Interviewer: The target is a type II toxin-antitoxin system PemK/MazF family toxin from Enterobacterales: MAINFNPLPAAGDIVWCHFPQHEELGQPGPKPRPGLILNAFPALQAVLIAYGTSQKTGPGQVYPGEFVIDEQLDTAGLCRPIKFDLNKIEKLPFTADWFQIAPGFEKKRPLPKMGVLPPAFVSVMRSAWQNRT

The starting nanobody, numbered sequentially along its chain, is: EVQLVESGGRLVRTGGSLRLSCAASGLTDDPYLMSWFRQAPGKEREVVADILENGGLTWHADFVKGRFTISRDNAKNTVYLQMNSLKPEDTAVYYCARRGVRRSSPVKHWGQGTQVTVSS

Predicted starting complex, target first:
Amino acid sequence: MAINFNPLPAAGDIVWCHFPQHEELGQPGPKPRPGLILNAFPALQAVLIAYGTSQKTGPGQVYPGEFVIDEQLDTAGLCRPIKFDLNKIEKLPFTADWFQIAPGFEKKRPLPKMGVLPPAFVSVMRSAWQNRT
Amino acid sequence: EVQLVESGGRLVRTGGSLRLSCAASGLTDDPYLMSWFRQAPGKEREVVADILENGGLTWHADFVKGRFTISRDNAKNTVYLQMNSLKPEDTAVYYCARRGVRRSSPVKHWGQGTQVTVSS
Repeated sequence: MAINFNPLPAAGDIVWCHFPQHEELGQPGPKPRPGLILNAFPALQAVLIAYGTSQKTGPGQVYPGEFVIDEQLDTAGLCRPIKFDLNKIEKLPFTADWFQIAPGFEKKRPLPKMGVLPPAFVSVMRSAWQNRT
Repeated sequence: EVQLVESGGRLVRTGGSLRLSCAASGLTDDPYLMSWFRQAPGKEREVVADILENGGLTWHADFVKGRFTISRDNAKNTVYLQMNSLKPEDTAVYYCARRGVRRSSPVKHWGQGTQVTVSS
């Protein structure tokens, strides 16, 4: 029985996601990772989400369509720099099959939302979107 | 069924401005990009700009950056192309299109086109 998370996140929210592996897009990924919400679809209980990783976030490791959040980590709900890849986006049901309650945010709102794209990174994200391949 | 209807194409002078509109109906539940393409006489269609369905993220081809701006009115399901500093080489039939969210996604639906002519 899939449990819906509510409310749906907004564009710019960062959430804890079992983002699917490229080889098995129909299956939740084996471990959760940060995802950047690009859009939400209330009628479908679903979101459009971009892949995030803590790997290869350094200089010279950021390719067209990618950007790194490496400042204002508390606003983003991150404990380390995260690279988001706007070339890797999926529509996923916003359910417990695909998402997990964010670690360290089990206050009184057990939701996958970790934080938000800091305002300082909006132009960086838009530049990465422009440069997608 | 998805239908896309362009309007606003006309004759304008070099340096002039024009806004194209694309009204969309029959929307589906899939994520999509709305795009403007253009086709000049004797040339192939080329993508000019695209916009994510929620209006939040846009892309513009290098040959129109700084001159053209794509936008969306979500309440009207209408996408616009604001064209400024028009040049004779912008003369083309402009098509509204709907495609998947990847840049390389094939077009799923085409409009019928609207003619833009830029005179010297």

Designer: All structures and outcomes here are computed predictions, with no binding measurements behind them.

Interviewer: Would the Leu33His/Glu53Tyr/Val101Asp variant outcompete the starting nanobody?

Designer: No, it is predicted to lose badly, with no reliable binding pose. Originally, binder Glu53 hydrogen-bonds to target Asn39, and binder Val101 rests against target Ile89. Putting a charged aspartate beside that hydrophobic residue is probably costly, though any of the substitutions could contribute.

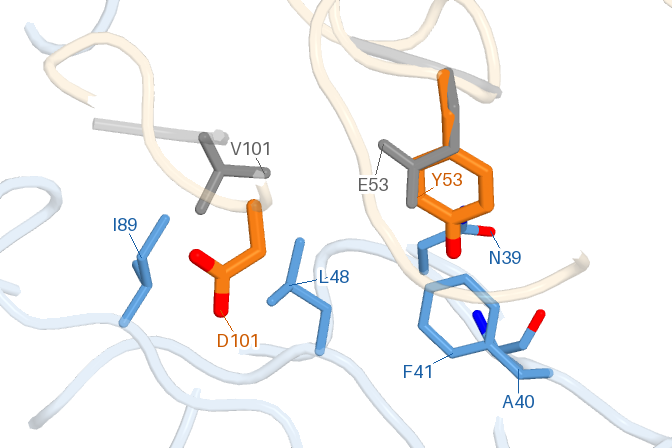
Val101Asp and Glu53Tyr laid onto the earlier pose near target Asn39, Phe41 and Ile89, with old side chains gray, new ones orange and target residues blue. In every panel, a dashed line is a polar contact in that particular model; the discussion ignores those that don't recur across predictions.

Interviewer: If the Pro31Phe/Glu53Asp/Asn54Gly variant were made, would it lose grip?

Designer: Yes, its grip is expected to loosen. Phenylalanine keeps proline's partners, but the shorter aspartate no longer reaches target Phe41, and glycine gives up asparagine's hydrogen bonds to target Leu38 and Asn39. Trimming CDR2 may be the problem.

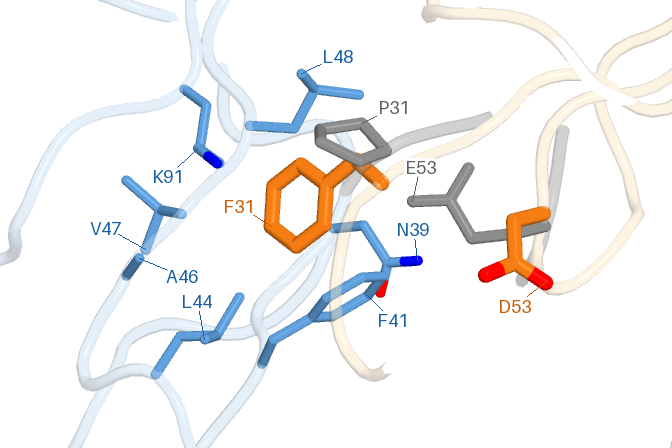
Pro31Phe and Glu53Asp near target Asn39, Phe41, Leu48 and Lys91.

Interviewer: Suppose someone swaps in Asp29Phe/Glu53Asp/Ser105Gly. Is that an upgrade?

Designer: No, a predicted downgrade. The phenylalanine adds contact with target Ala43, but binder position 53 again loses target Phe41, and binder Val101 slips off target Ile89. Those losses may outweigh the gain. Binder position 105 has no stable contact either way.

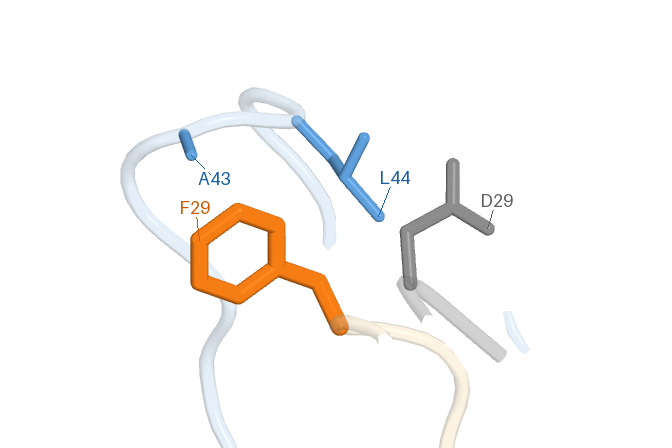
Asp29Phe beside target Ala43 and Leu44.

Interviewer: Is Leu33Val/Leu57Ile/Trp59Gln predicted to be the better binder?

Designer: No, it is predicted far worse and finds no convincing pose. In the starting design, binder Leu57 and Trp59 lie along a target helix, covering its Met125, Arg126, Trp129 and Gln130. Reshaping the leucine and removing the broad aromatic ring could spoil that fit.

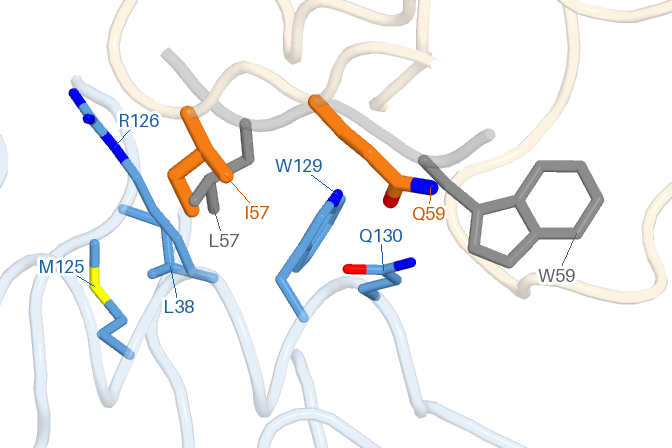
Leu57Ile and Trp59Gln near target Met125, Arg126, Trp129 and Gln130.

Interviewer: Where does Pro31Arg/Glu53Lys/Arg102Gly land relative to the running best?

Designer: Far below it, with no dependable predicted complex. Glycine cannot keep arginine's salt bridge to target Glu90, and Pro31Arg puts a positive charge where proline meets target Phe41, Leu48 and Lys91. Lost attraction and new repulsion from that lysine are both plausible causes.

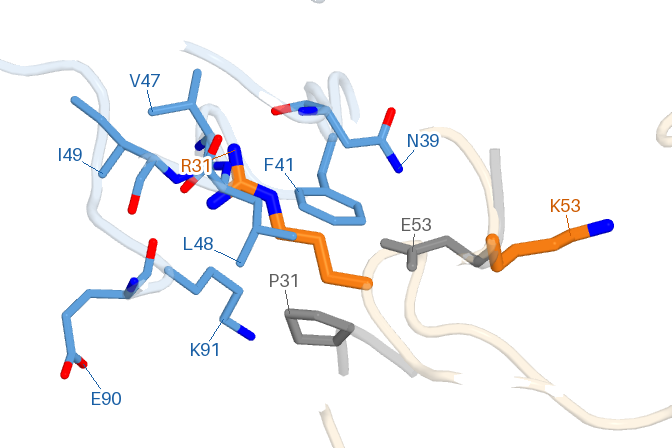
Pro31Arg and Glu53Lys laid onto the earlier pose near target Asn39, Phe41 and Lys91.

Interviewer: Tighter or looser binding after Asp30Pro/Leu33Gln/Arg102Lys?

Designer: Tighter, by prediction, so all three carry forward in the new running best. Binder position 30 trades its salt bridge with target Lys91 for a backbone hydrogen bond to it, plus packing against target Phe41 and Leu44, while binder Asp29 leaves that leucine. Proline's rigid, nonpolar ring may suit this patch and steady CDR1. Binder Lys102 preserves the salt bridge to target Glu90, and binder Gln33 only grazes the target.

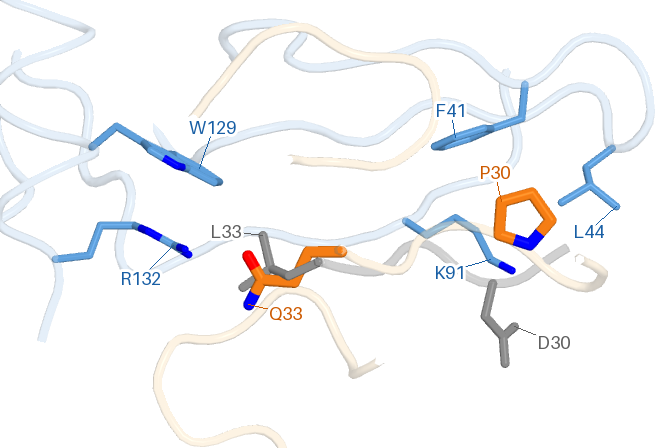
Asp30Pro and Leu33Gln near target Phe41, Leu44, Lys91 and Arg132.

Interviewer: Would Leu52Asn/Glu53Arg/Arg103Ser outcompete that running best?

Designer: No, it is expected to lose heavily, and its placement is uncertain. Polar asparagine replaces a leucine that leans on target Leu48, probably a poor exchange. Serine removes a positive charge near target Arg132, which might help, but also removes the long side chain lying against that residue and target Thr133.

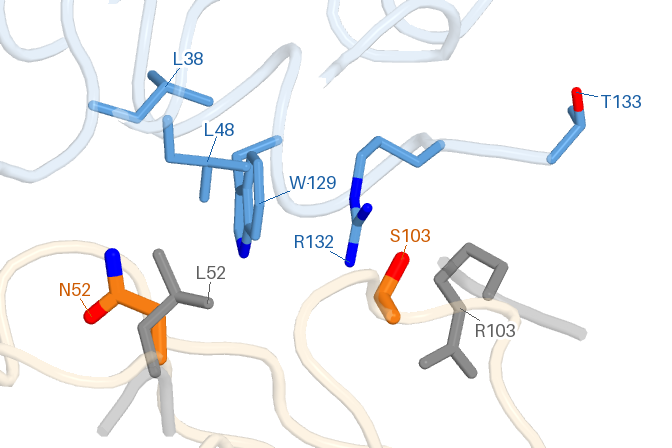
Arg103Ser and Leu52Asn laid onto the earlier pose near target Leu48, Arg132 and Thr133.

Interviewer: Would the Pro31Phe/Asn54Gly/Lys102Arg variant lose grip?

Designer: Yes, its modelled grip loosens greatly. The contacts explain this poorly: phenylalanine touches more of the target, and arginine keeps the salt bridge while adding a hydrogen bond to target Ile89's backbone. One clue is that binder Pro30 loses its backbone bond to target Lys91, suggesting that the larger ring displaces CDR1.

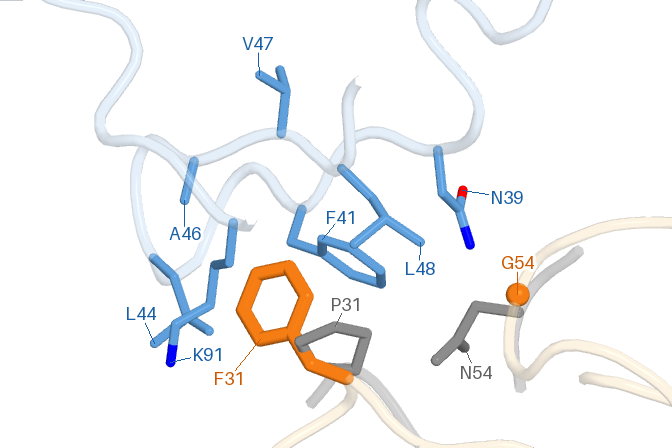
Pro31Phe and Asn54Gly near target Asn39, Phe41, Leu44 and Lys91.

Interviewer: Would swapping in Gly55Gln/Leu57Trp/Thr58Tyr be an upgrade?

Designer: No, a large predicted downgrade. Tryptophan retains target Met125 and Trp129 and also reaches target Leu38, while the tyrosine's backbone bonds to target Gln130. Glutamine loses only glycine's faint contact with target Asn39. These contacts don't account for the drop, though replacing a flexible glycine could strain CDR2.

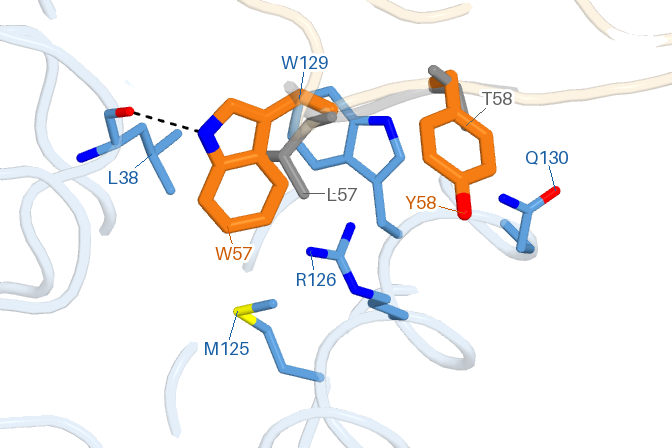
Leu57Trp and Thr58Tyr near target Leu38, Met125, Trp129 and Gln130.

Interviewer: Is Asn54Phe/Thr58Ser/Val101Trp predicted to bind better?

Designer: No, it is predicted much worse. Binder positions 54 and 58 remain marginal contacts. The tryptophan keeps valine's partners and gains target Leu48, but binder Leu52 loses that same residue, so the bulky ring may be crowding out existing packing.

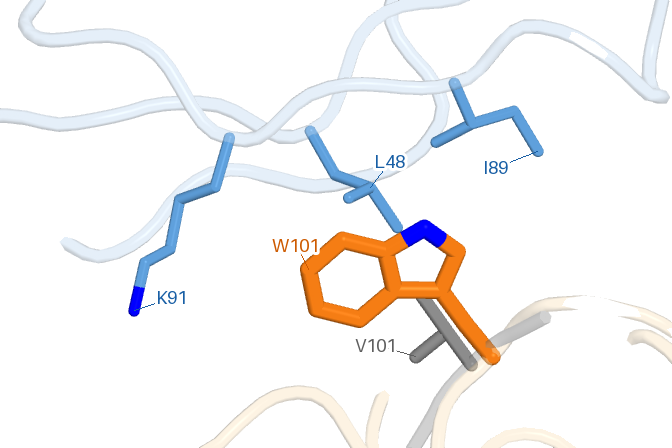
Val101Trp beside target Leu48, Ile89 and Lys91.

Interviewer: Where does Gln33Tyr/Asn54His/Trp59Val land?

Designer: Far below the running best, without a trustworthy predicted pose. Binder Gln33 and Asn54 only brush the target beforehand, whereas binder Trp59 lies against target Gln130 and hydrogen-bonds to its backbone. Valine's small side chain cannot make that bond, so it is a suspect, although its effect isn't isolated.

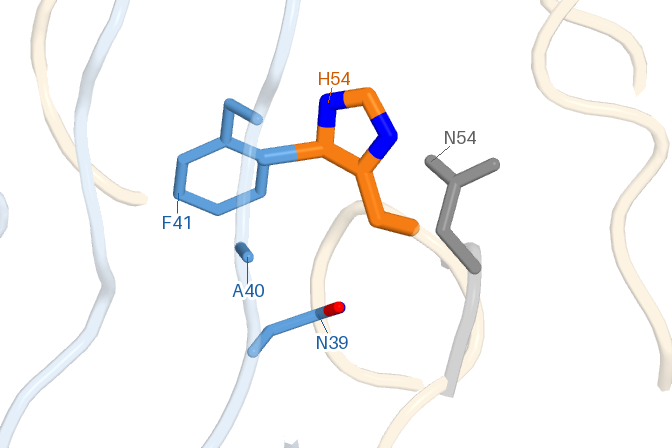
Asn54His beside target Asn39, Ala40 and Phe41.

Interviewer: Tighter or looser after Gly55Ala/Leu57Tyr/Trp59Leu?

Designer: Much looser in the prediction, with no settled binding position. Tyrosine adds bulk where leucine fits against target Met125 and Trp129, and Trp59Leu removes the ring next to target Gln130. That helix seems to prefer the aliphatic and aromatic side chains in their earlier order.

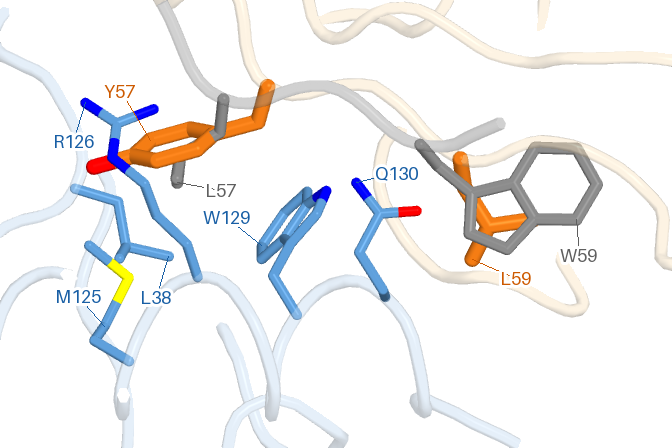
Leu57Tyr and Trp59Leu near target Met125, Trp129 and Gln130.

Interviewer: Would Leu52Ile/Asn54Ser/Trp59Tyr outcompete the running best?

Designer: Yes, it is predicted to, and it becomes the running best. Tyrosine stays against target Gln130 without tryptophan's hydrogen bond, suggesting that the aromatic face matters more than the bond. Binder position 52 shifts from target Leu48 to target Trp129, and binder Val101 picks up the vacated leucine. Serine, like the asparagine before it, just skims target Asn39. No single substitution can take the credit.

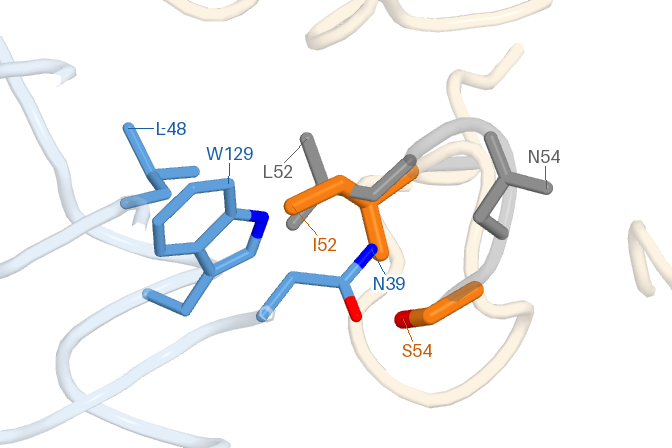
Leu52Ile and Asn54Ser near target Asn39, Leu48 and Trp129.

Interviewer: If Ile52Leu/Ser54Asn/Gly56Phe were made, would it lose grip?

Designer: No, its predicted grip tightens, making it the running best, with binder Tyr59 retained. Where glycine hardly reaches target Arg126, phenylalanine settles against target Ala11, Leu38 and Met125, a nonpolar patch that should suit its ring. The restored asparagine hydrogen-bonds to target Asn39 and the backbone of target Leu38, and the restored leucine keeps target Trp129. Since those two are reversions, phenylalanine is the tempting explanation, but they may contribute too.

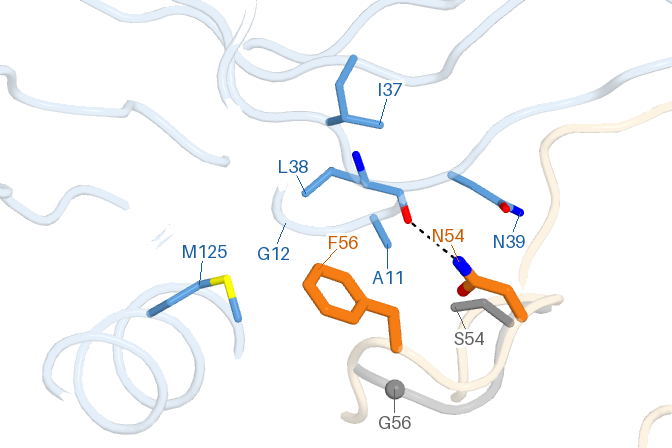
Gly56Phe and Ser54Asn near target Ala11, Leu38, Asn39 and Met125.

Interviewer: Suppose Pro31His/Thr58Phe/Arg103Trp goes in. Is that an upgrade?

Designer: No, it is computed to be a downgrade. Histidine loses target Leu48, and neighbouring binder Pro30 loses both target Leu44 and its bond to target Lys91. Tryptophan keeps target Thr133 but drops target Arg132. Extra CDR2 packing, including the new phenylalanine on target Arg126, apparently cannot compensate.

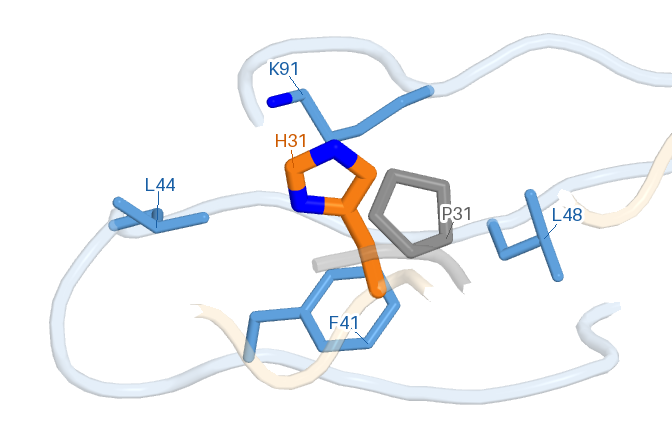
Pro31His beside target Phe41, Leu44, Leu48 and Lys91.

Interviewer: Is Gln33Pro/Glu53Asp/Asn54Gln the better predicted binder?

Designer: No, it is predicted far worse. Binder positions 53 and 54 keep their chemistry but change length, and both lose their hydrogen bonds to target Asn39, suggesting that precise reach matters. Binder Pro30 loses its bond to target Lys91, and binder Pro31 leaves target Leu48 and Lys91, perhaps because the added proline distorts CDR1.

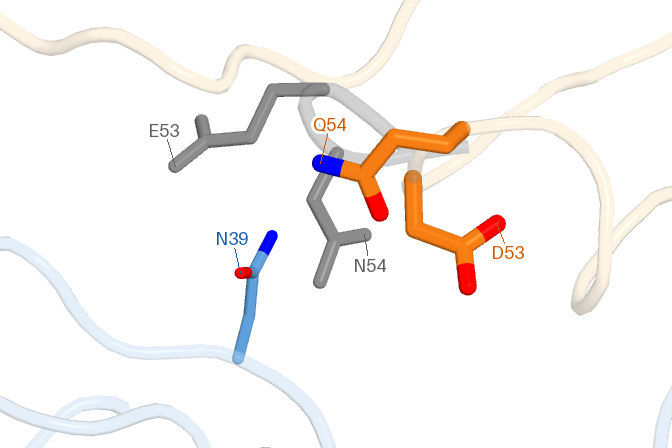
Asn54Gln and Glu53Asp near target Asn39, with the old binder laid onto the new pose.

Interviewer: Where does Pro31Ala/Gln33Pro/Asn54Gln land against the running best?

Designer: Far below it in the prediction. Alanine keeps only target Phe41 of proline's partners, binder position 33 loses its light contacts, and binder Pro30 again loses its bond to target Lys91. Binder Gln54 finds hydrogen bonds to target Asn39 and Ala40 while dropping target Leu38, so disrupted CDR1 packing may be the larger cost.

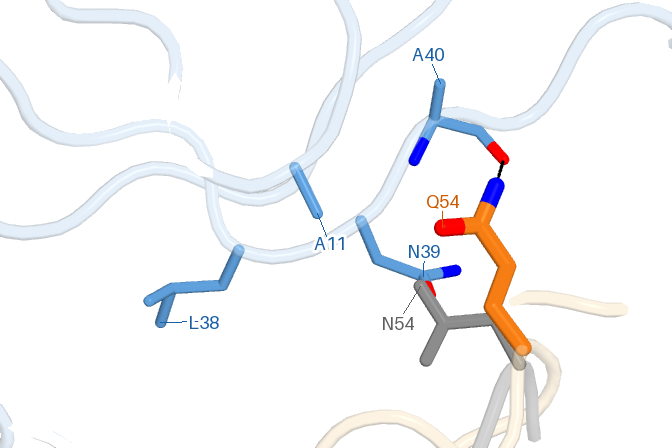
Asn54Gln near target Ala11, Leu38, Asn39 and Ala40.

Interviewer: Which design is best overall?

Designer: The one carrying Asp30Pro/Leu33Gln/Gly56Phe/Trp59Tyr/Arg102Lys. It is predicted to bind far better than the start, with a confidently modelled interface: EVQLVESGGRLVRTGGSLRLSCAASGLTDPPYQMSWFRQAPGKEREVVADILENGFLTYHADFVKGRFTISRDNAKNTVYLQMNSLKPEDTAVYYCARRGVKRSSPVKHWGQGTQVTVSS

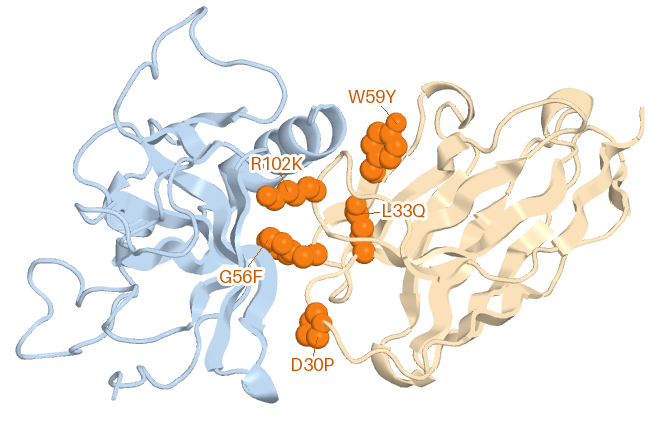
The whole final complex, with the target pale blue, the binder pale orange and side chains that differ from the start as orange spheres.

Interviewer: What does this target want from a binder?

Designer: In CDR1, the predictions favor compact prolines at 30 and 31 against target Phe41, Leu44 and Leu48, with a backbone bond to target Lys91. In CDR2, they favor Glu53 and Asn54, polar side chains of the length needed to bond with target Asn39. Around these sit hydrophobic binder residues: Leu52 and Leu57 on target Trp129, Phe56 on target Ala11, Leu38 and Met125, and an aromatic at 59 against target Gln130. In CDR3, they favor a small, nonpolar Val101 on target Leu48 and Ile89, a positive charge at 102 for target Glu90, and Arg103 along target Arg132 and Thr133.

They disfavor replacing binder Pro31, Glu53 or Leu57, putting proline at 33, removing the ring at 59, and adding charge or bulk at 101. Because the substitutions come in groups, each preference is an inference. Extra contacts alone are a poor guide, since several bulkier variants gain them and are still predicted to bind worse.